The surface that the binder covers on its target, a DUF2703 domain-containing protein from Nitrospiraceae, is built mainly from loops, with contributions from a short strand and from helices. It offers several hydrophobic side chains, a few basic ones, and backbone groups available for hydrogen bonding. The binder is a nanobody (VHH), numbered sequentially along its chain and not by an antibody scheme. All structures and outcomes here come from computation, not measurement.

The target sequence is: MIIEVFYFDGCPSYPKAVEQVQKVLKEERLDLSIDSVPVETHEEALAHRFLRSPTIRVNGLDIEVQARAREDFGLKCRLYQTGGILVGLPDANLIKESLRESLKE

The starting nanobody is: QVQLAETGGGLVQPGGARTLSCAASESITFINYMGWYRQAPGKPRELVAEIAFVGYAEYGDSLKGRFTISRDNAANTVNLQMNNLAPEDTALYYCNAEVLTGYRYVHYWGQGTQVTVSS

A model of the two together, with the target as the first chain:
């Protein structure tokens, strides 16, 4: 199982995203490392299909199922909607569900 | 509360140049992107230019090569250099920013600054 966190340097949400994934891994009793992938140029953003920072993938699949068809790639902060509020972090439950789905494969 | 202050508008002759500036209020920790939109009478508001925190800029389709956006992250300031201005560039120019406010992102707009290219 491969867990990747894509980010741009200086994104305020990136350190918190890594912490969120680490917390979920501990709760799920998974001893896995996180591959942090810096995205430095727009060309890299296109090549990685980077849906802004942070983007989190489990076995190459975005943790947000409805985002997998999106193509708004770029070197900006990614906004996640939680209860009508736009925040820079995904809900921990999205991470947890993605990990559990990948474990069944 | 975040405020965006535009300066640099005014009357200019065709072929002339202008620099618009927008400064955000001081108590901001992070701005995702800053940019400029414009609206001419009877037309929808359209993107002129936008610049991300890392300095990557995007421009409206009809504006390539004539306009240059730059950003000073330490000063929370964005500038728009406009060259070779034509009557179709006459519009109200709005500063825009997406700002980290607490733990969420909020969009802010300036009041606008008028640029008028006289024939």
């Amino acid at each position: 199982m491969i867990i990747e966190v894509f980010y741009f340097d200086g994104c305020p949400s990136y350190p918190k995203a890594v912490e969120q994934v680490q917390k979920v891994l501990k709760e799920e009793r998974l001893d896995l490392s996180i591959d942090s992938v810096p995205v430095e140029t727009h060309e890299e953003a296109l090549a990685h299909r980077f849906l802004r920072s942070p983007t989190i993938r489990v076995n190459g699949l975005d943790i947000e199922v409805q985002a997998r068809a999106r193509e708004d790639f770029g070197l900006k902060c990614r906004l996640y909607q939680t209860g009508g509020i736009l925040v820079g972090l995904p809900d921990a439950n999205l991470i947890k569900e993605s990990l559990r789905e990948s474990l069944k494969e | 509360q975040v405020q965006l202050a535009e300066t640099g508008g005014g009357l200019v002759q065709p072929g002339g140049a202008r620099t618009l500036s927008c400064a955000a209020s001081e108590s901001i920790t992070f701005i995702n992107y800053m940019g400029w939109y414009r609206q001419a009478p009877g037309k929808p508001r359209e993107l002129v230019a936008e610049i991300a925190f890392v300095g990557y800029a995007e421009y409206g389709d009809s504006l390539k090569g004539r306009f240059t956006i730059s950003r000073d992250n330490a000063a929370n300031t964005v500038n728009l250099q406009m060259n070779n201005l034509a009557p179709e560039d006459t519009a109200l120019y709005y500063c825009n920013a997406e700002v980290l406010t607490g733990y969420r992102y909020v969009h802010y707009w300036g009041q606008g600054t008028q640029v008028t290219v006289s024939s």

In the starting model, all three binding loops take part. In CDR1, F30 lies against target F8, P12 and C77, N32 hydrogen-bonds to the backbone of target C77, and Y33 rests on target K76. In CDR2, E50 forms a salt bridge with that lysine, V54 meets target F8 and L75, and Y56 hydrogen-bonds to target H42. In CDR3, L100, Y103 and R104 contact target P12, V87 and I85 respectively, while Y105 covers target C77 and L79 and shares a backbone hydrogen bond with target L86. Each trial edits the parent, meaning the best binder so far.

Trial 1, F53->L/Y105->A, greatly weakens predicted affinity. In the parent, F53 grazes target F8, D9 and G10, and Y105 covers target C77 and L79. Two aromatic rings disappear together, and the variant cannot be placed reliably on the target, so neither edit can be blamed individually.

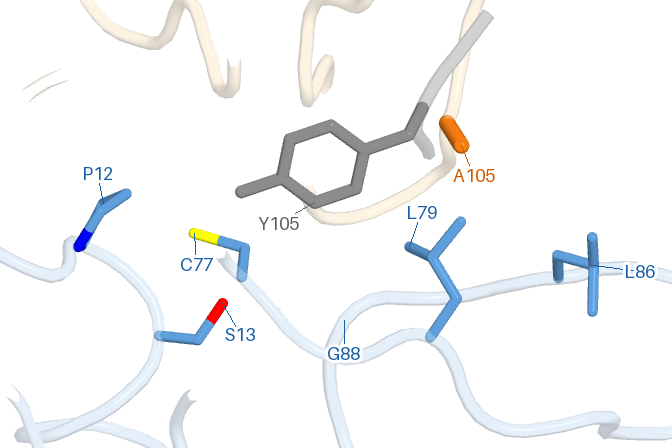
Y105->A beside target C77, L79 and L86, with the old side chain gray, the new one orange and target residues blue. Here and below, any dashes link polar atoms that lie close in one sampled model; some don't hold up in repeat predictions, and the text doesn't count them.

In trial 2, N32->D/E98->M probably leaves the nanobody binding far less tightly, with no dependable modelled pose. One edit puts a charge at the hydrogen bond to target C77, and the other removes a charge that skims target L79. Their effects cannot be separated here.

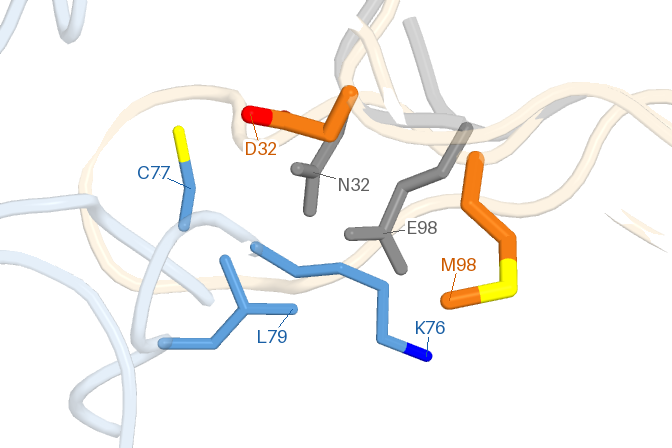
N32->D/E98->M overlaid on the parent's pose, near target K76, C77 and L79.

With Y105->F/H107->R, trial 3 gives a predicted binder comparable to the parent, which is retained. F105 keeps the contacts with target C77 and L79 and adds target G88, although the backbone bond to target L86 drops out. Position 107 has no lasting contact either way. The tyrosine hydroxyl therefore seems dispensable.

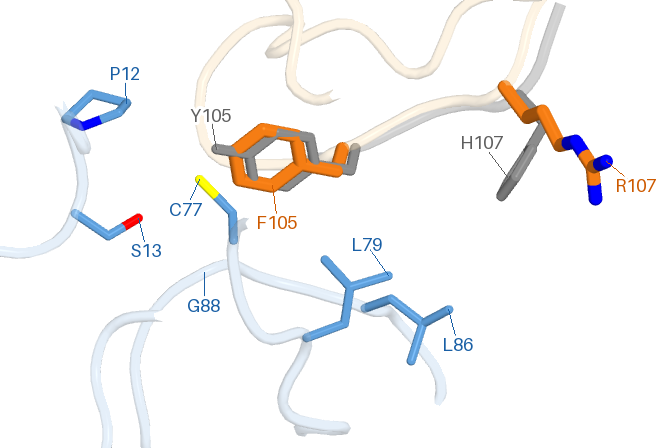
Y105->F/H107->R with target C77, L79, L86 and G88.

Carrying V54->I/Y56->N, the modelled complex of trial 4 appears as stable as the parent's, and the edits are not kept. The binder sits differently, however: both positions now meet target P12 and C77 in place of target F8, L75 and H42. The tie says little about how these side chains would suit the original arrangement.

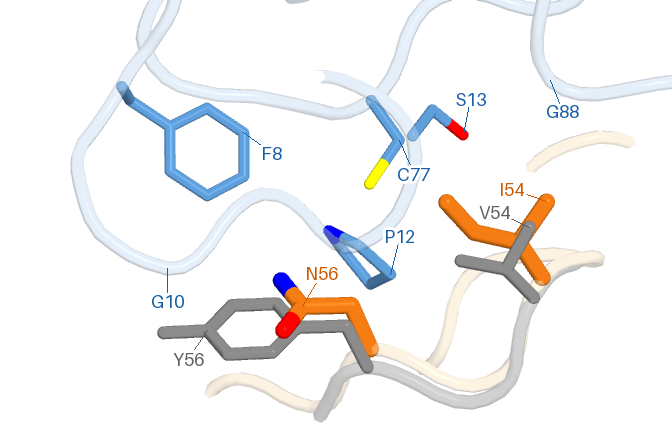
V54->I/Y56->N near target P12 and C77, with the parent overlaid on the new pose.

After V54->F/Y56->V/E98->T/R104->E in trial 5, the binder is expected to lose much affinity, and no trustworthy pose emerges. The edits add bulk against target F8 and L75, remove the hydrogen bond to target H42, shorten a side chain near target L79 and reverse a charge beside target I85. Crowding and lost contacts are both plausible causes.

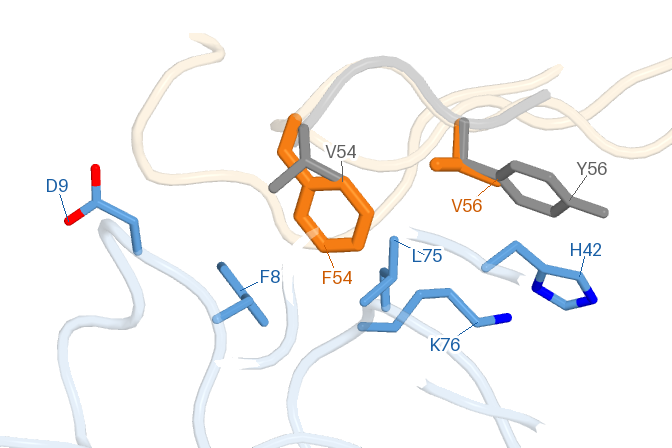
V54->F/Y56->V overlaid on the parent's pose, near target F8, H42 and L75.

Trial 6, Y33->R/E50->Y, sharply lowers predicted affinity and leaves the binder's placement uncertain. Both original residues engage target K76, one by packing and one through a salt bridge. Removing the acid while adding a positive charge probably makes this patch inhospitable to the lysine.

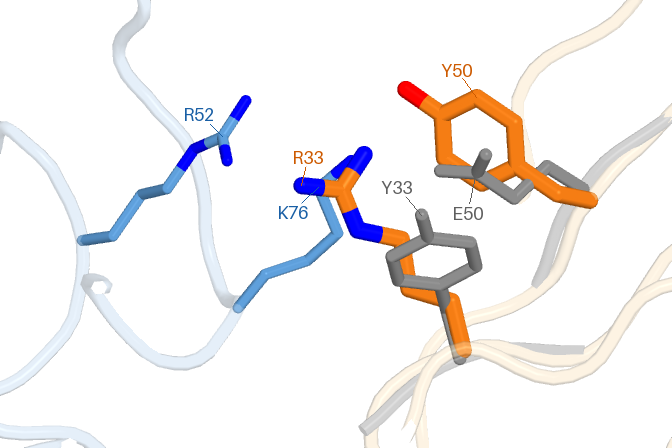
Y33->R/E50->Y overlaid on the parent's pose, near target R52 and K76.

In trial 7, E50->G/F53->Y/Y56->R/Y105->T is predicted to leave binding much looser. The side chains that pair with target K76, hydrogen-bond to target H42 and cover target C77 and L79 are all replaced, as is the ring near target G10. Without a credible pose, the loss cannot be apportioned.

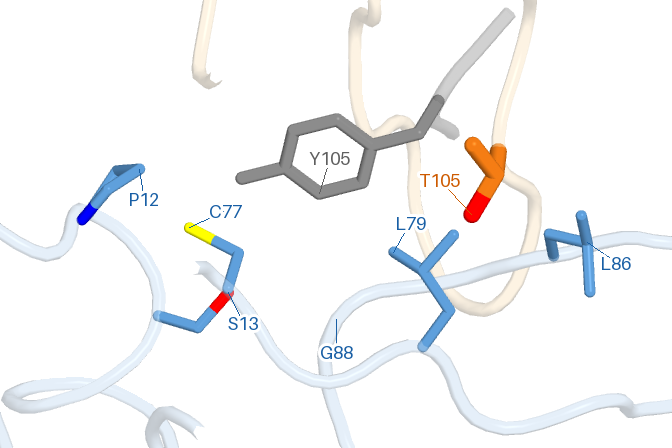
Y105->T overlaid on the parent's pose, near target C77, L79 and L86.

With F30->L/A52->F/Y56->R/E58->G, trial 8 gives a far weaker predicted binder with no settled pose. F30 loses its ring against target F8, P12 and C77, and Y56 its ring against target H42, whereas E58 has no stable contact to lose. A52 only brushes target L75 and K76, but phenylalanine may exceed the room there.

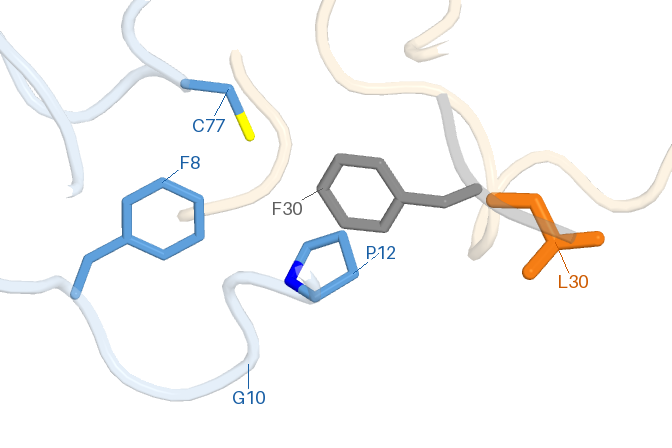
F30->L overlaid on the parent's pose, near target F8, P12 and C77.

Carrying E98->F/Y105->V, the computed complex of trial 9 appears much less stable than the parent's, and its geometry is unresolved. Both positions border target L79. As in trial 2, a hydrophobic residue replaces E98, so the acid may matter more than its slight contact suggests. Alternatively, branched valine may fit poorly at 105.

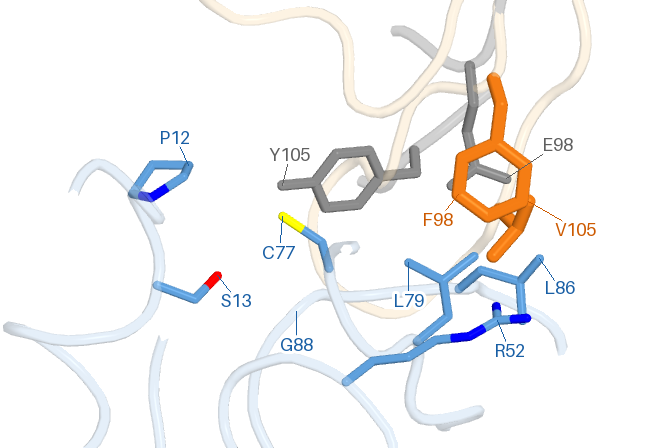
E98->F/Y105->V overlaid on the parent's pose, near target C77, L79 and L86.

After I28->G/N32->D/R104->V/Y105->F in trial 10, predicted affinity is level with that of the parent, which stays. D32 keeps the hydrogen bond to target C77 and also meets target K76, casting suspicion on E98->M in trial 2. V104 gives up target I85 and only skims target L86, F105 extends to target V87 and G88 without the bond to L86, and binder Y103 gains a backbone bond to target G88. Position 28 remains out of contact. Gains and losses may cancel.

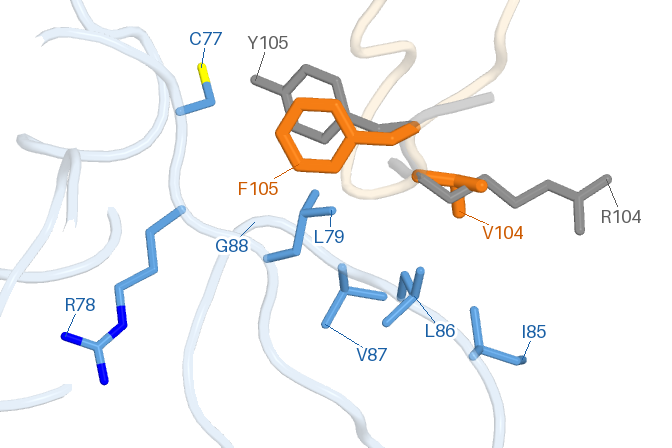
R104->V/Y105->F with target C77, L79 and I85 through G88.

Trial 11, R104->V/Y105->A, improves predicted affinity, and the variant becomes the parent. A105 retains target L79 and the backbone bond to target L86, while V104 only brushes the strand. Binder L100 shifts from target P12 to C77, which the tyrosine has vacated, and binder Y103 gains contact with target S13 and a backbone bond to target G88. Smaller side chains plausibly let CDR3 make both backbone bonds at once. Since Y105->A is accommodated here, the loss in trial 1 may reflect F53->L or the absence of V104.

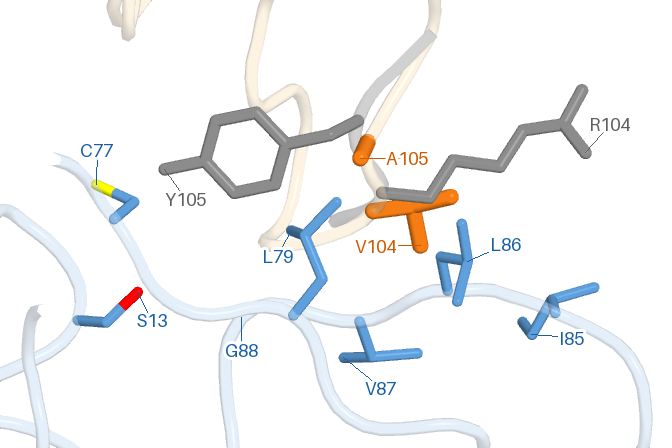
R104->V/Y105->A with target S13, C77, L79 and I85 through G88.

In trial 12, F30->R/Y56->R probably leaves the nanobody binding far less tightly than the new parent, and the model finds no convincing placement. Arginines replace the rings lying against target F8, P12 and C77 and against target H42. Burying a charge in the first, largely nonpolar patch is likely to be costly, although neither edit is tested alone.

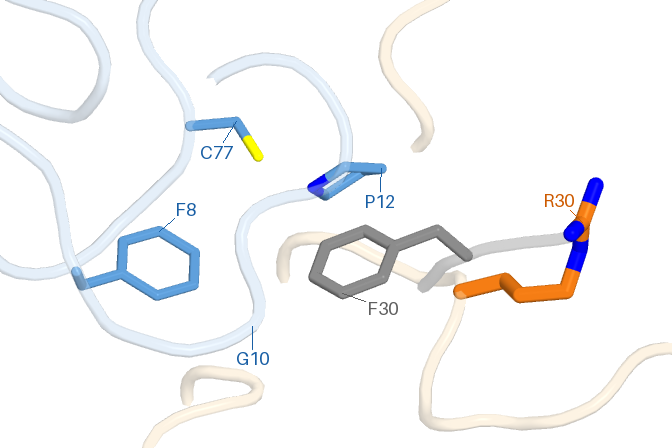
F30->R overlaid on the parent's pose, near target F8, P12 and C77.

With N32->F/F53->W/V54->R/Y103->E, trial 13 gives a much weaker predicted binder whose pose is unreliable. Phenylalanine cannot reproduce the side-chain hydrogen bond to target C77, tryptophan adds bulk at target G10, and arginine brings charge to target F8 and L75. Glutamate replaces a ring now resting on target S13, K16 and L89. Any of these could contribute.

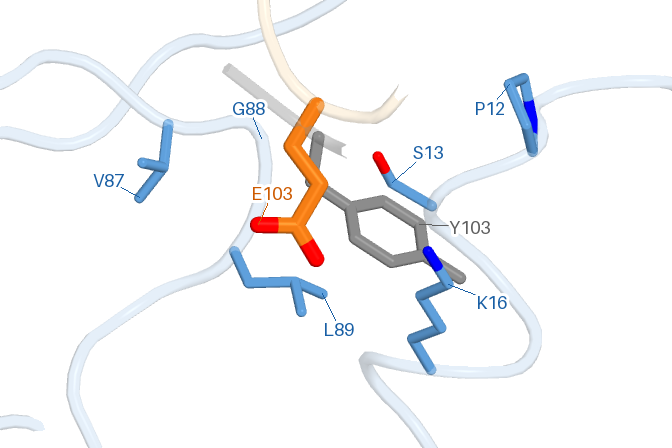
Y103->E with target S13, K16, G88 and L89.

Carrying N32->Y/A52->W/Y56->H/L100->Q, the modelled complex of trial 14 appears far less stable and lacks a well-defined arrangement. Two large rings replace compact residues facing target L75, K76 and C77, which suggests crowding. The edits also make L100 polar where it meets target C77 and alter the ring beside target H42.

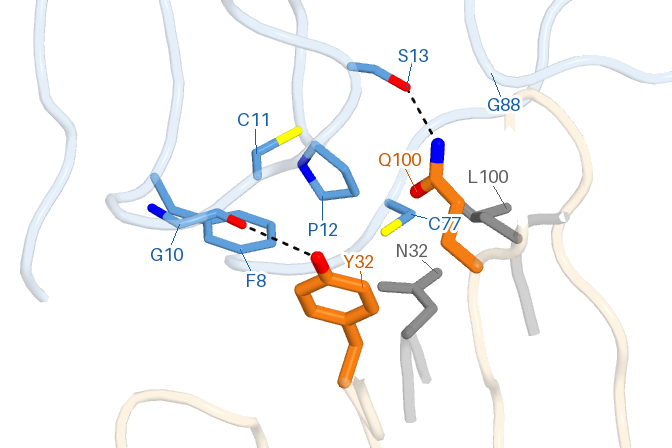
N32->Y/L100->Q with target F8, P12 and C77.

After E50->R/F53->L in trial 15, a large loss of affinity is predicted, with no secure pose. The salt-bridge partner of target K76 becomes a like charge, so repulsion is a natural inference. Yet the ring on target G10 is also removed, as in trial 1, and may share responsibility.

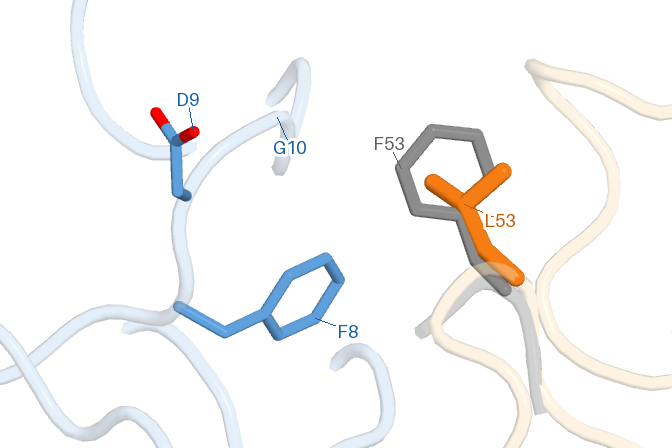
F53->L overlaid on the parent's pose, near target F8, D9 and G10.

Trial 16, T101->G/Y103->F/V104->R/H107->N, weakens predicted affinity, though less drastically. F103 keeps target S13, L89 and the backbone bond to target G88, but trades target K16 for P12. R104 regains target I85, and positions 101 and 107 make no persistent contact. The missing hydroxyl, the returning arginine or a more flexible loop could each be responsible.

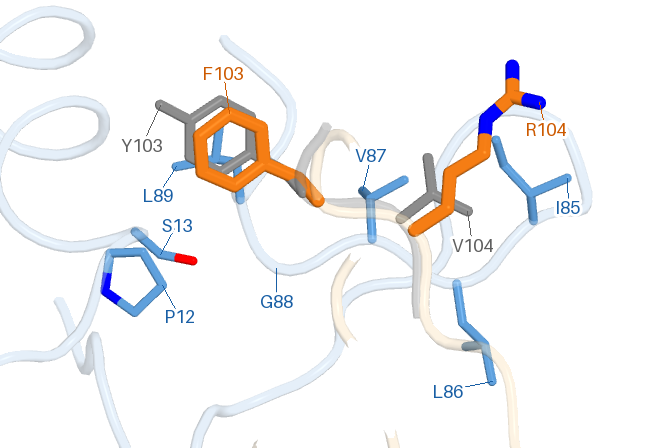
Y103->F/V104->R with target P12, S13, I85, G88 and L89.

In trial 17, A52->V/H107->E is predicted to tighten binding, and both edits pass into the parent. Where alanine hardly reaches target L75 and K76, valine packs against both, although binder Y33 loses its contact with the lysine. Valine may fill a gap too small for the rings of trials 8 and 14. E107 has no lasting contact, but an indirect contribution cannot be excluded.

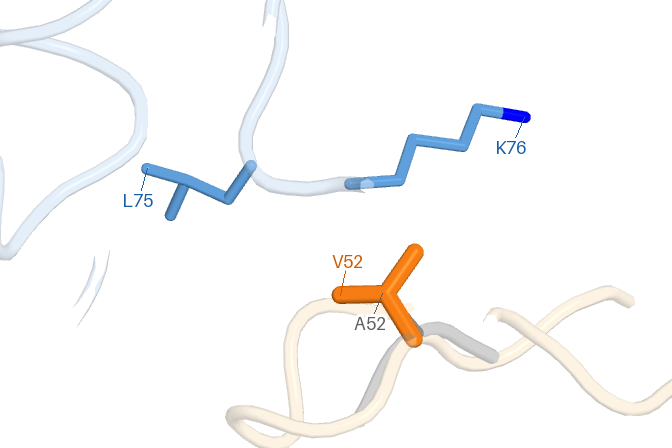
A52->V with target L75 and K76.

With N32->H/A105->I, trial 18 gives a far weaker predicted binder that cannot be positioned with confidence. Histidine may disturb the close fit at target K76 and C77, and isoleucine adds a branch beside the backbone bond to target L86. Threonine, valine and isoleucine at 105 all accompany large losses, hinting that beta-branching is unsuitable, though each comes with other edits.

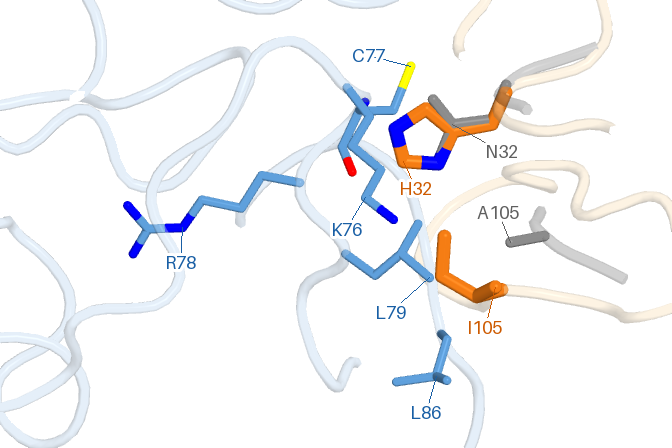
N32->H/A105->I overlaid on the parent's pose, near target K76, C77, L79 and L86.

Carrying T29->V/N32->D/F53->Y/V106->R, the computed complex of trial 19 appears more stable than the parent's, and all four edits are kept. D32 preserves the contacts with target K76 and C77, including the hydrogen bond, and Y53 preserves those with target F8 and G10. Binder Y33 returns to target K76, while positions 29 and 106 stay out of steady contact. Aspartate may complement the lysine's charge, but the nearly unchanged contacts do not establish the cause.

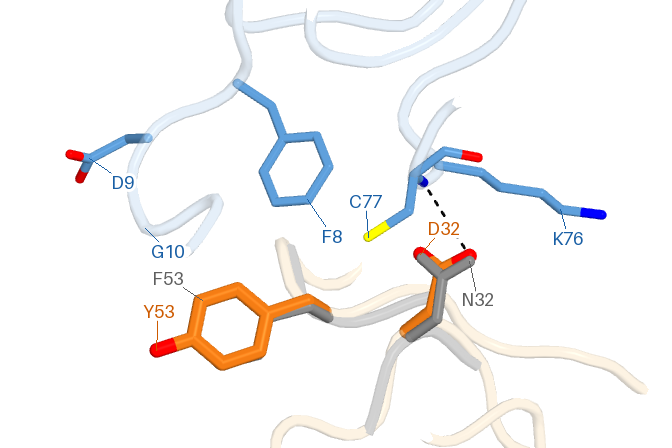
N32->D/F53->Y with target F8, G10, K76 and C77.

This variant is the best overall, with a confidently modelled interface and far better predicted binding than the starting nanobody. It carries T29->V/N32->D/A52->V/F53->Y/R104->V/Y105->A/V106->R/H107->E, accumulated in trials 11, 17 and 19.

Its sequence is: QVQLAETGGGLVQPGGARTLSCAASESIVFIDYMGWYRQAPGKPRELVAEIVYVGYAEYGDSLKGRFTISRDNAANTVNLQMNNLAPEDTALYYCNAEVLTGYVAREYWGQGTQVTVSS

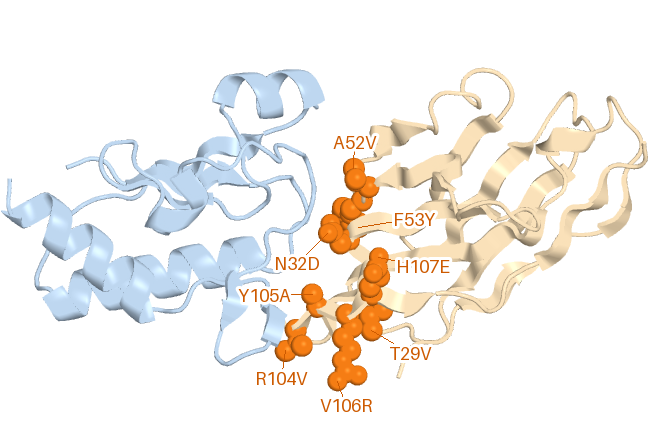
The whole final complex, with the target pale blue, the binder pale orange and side chains that differ from the start as orange spheres.

Taken together, the predictions favor a binder that surrounds target K76 with acidic and close-fitting residues: E50 for the salt bridge, Y33 and a modest valine at 52 for packing, and aspartate or asparagine at 32 to hydrogen-bond with the backbone of target C77. On the adjoining surface of target F8, G10, P12 and L75, they favor F30, phenylalanine or tyrosine at 53, and a small hydrophobic residue at 54, with Y56 resting on target H42. In CDR3 they favor L100 against target C77, Y103 against target S13, K16 and L89, and the compact pair V104 and A105, with backbone bonds from binder 103 and 105 to target G88 and L86.

The predictions disfavor designs that remove the acid at 50 or 98, put arginine at 30, 33, 50, 54 or 56, introduce rings at 32 or 52, or use leucine at 53 or a beta-branched residue at 105. Because every trial combines edits, these preferences are inferences about individual positions, strongest where the same pattern recurs.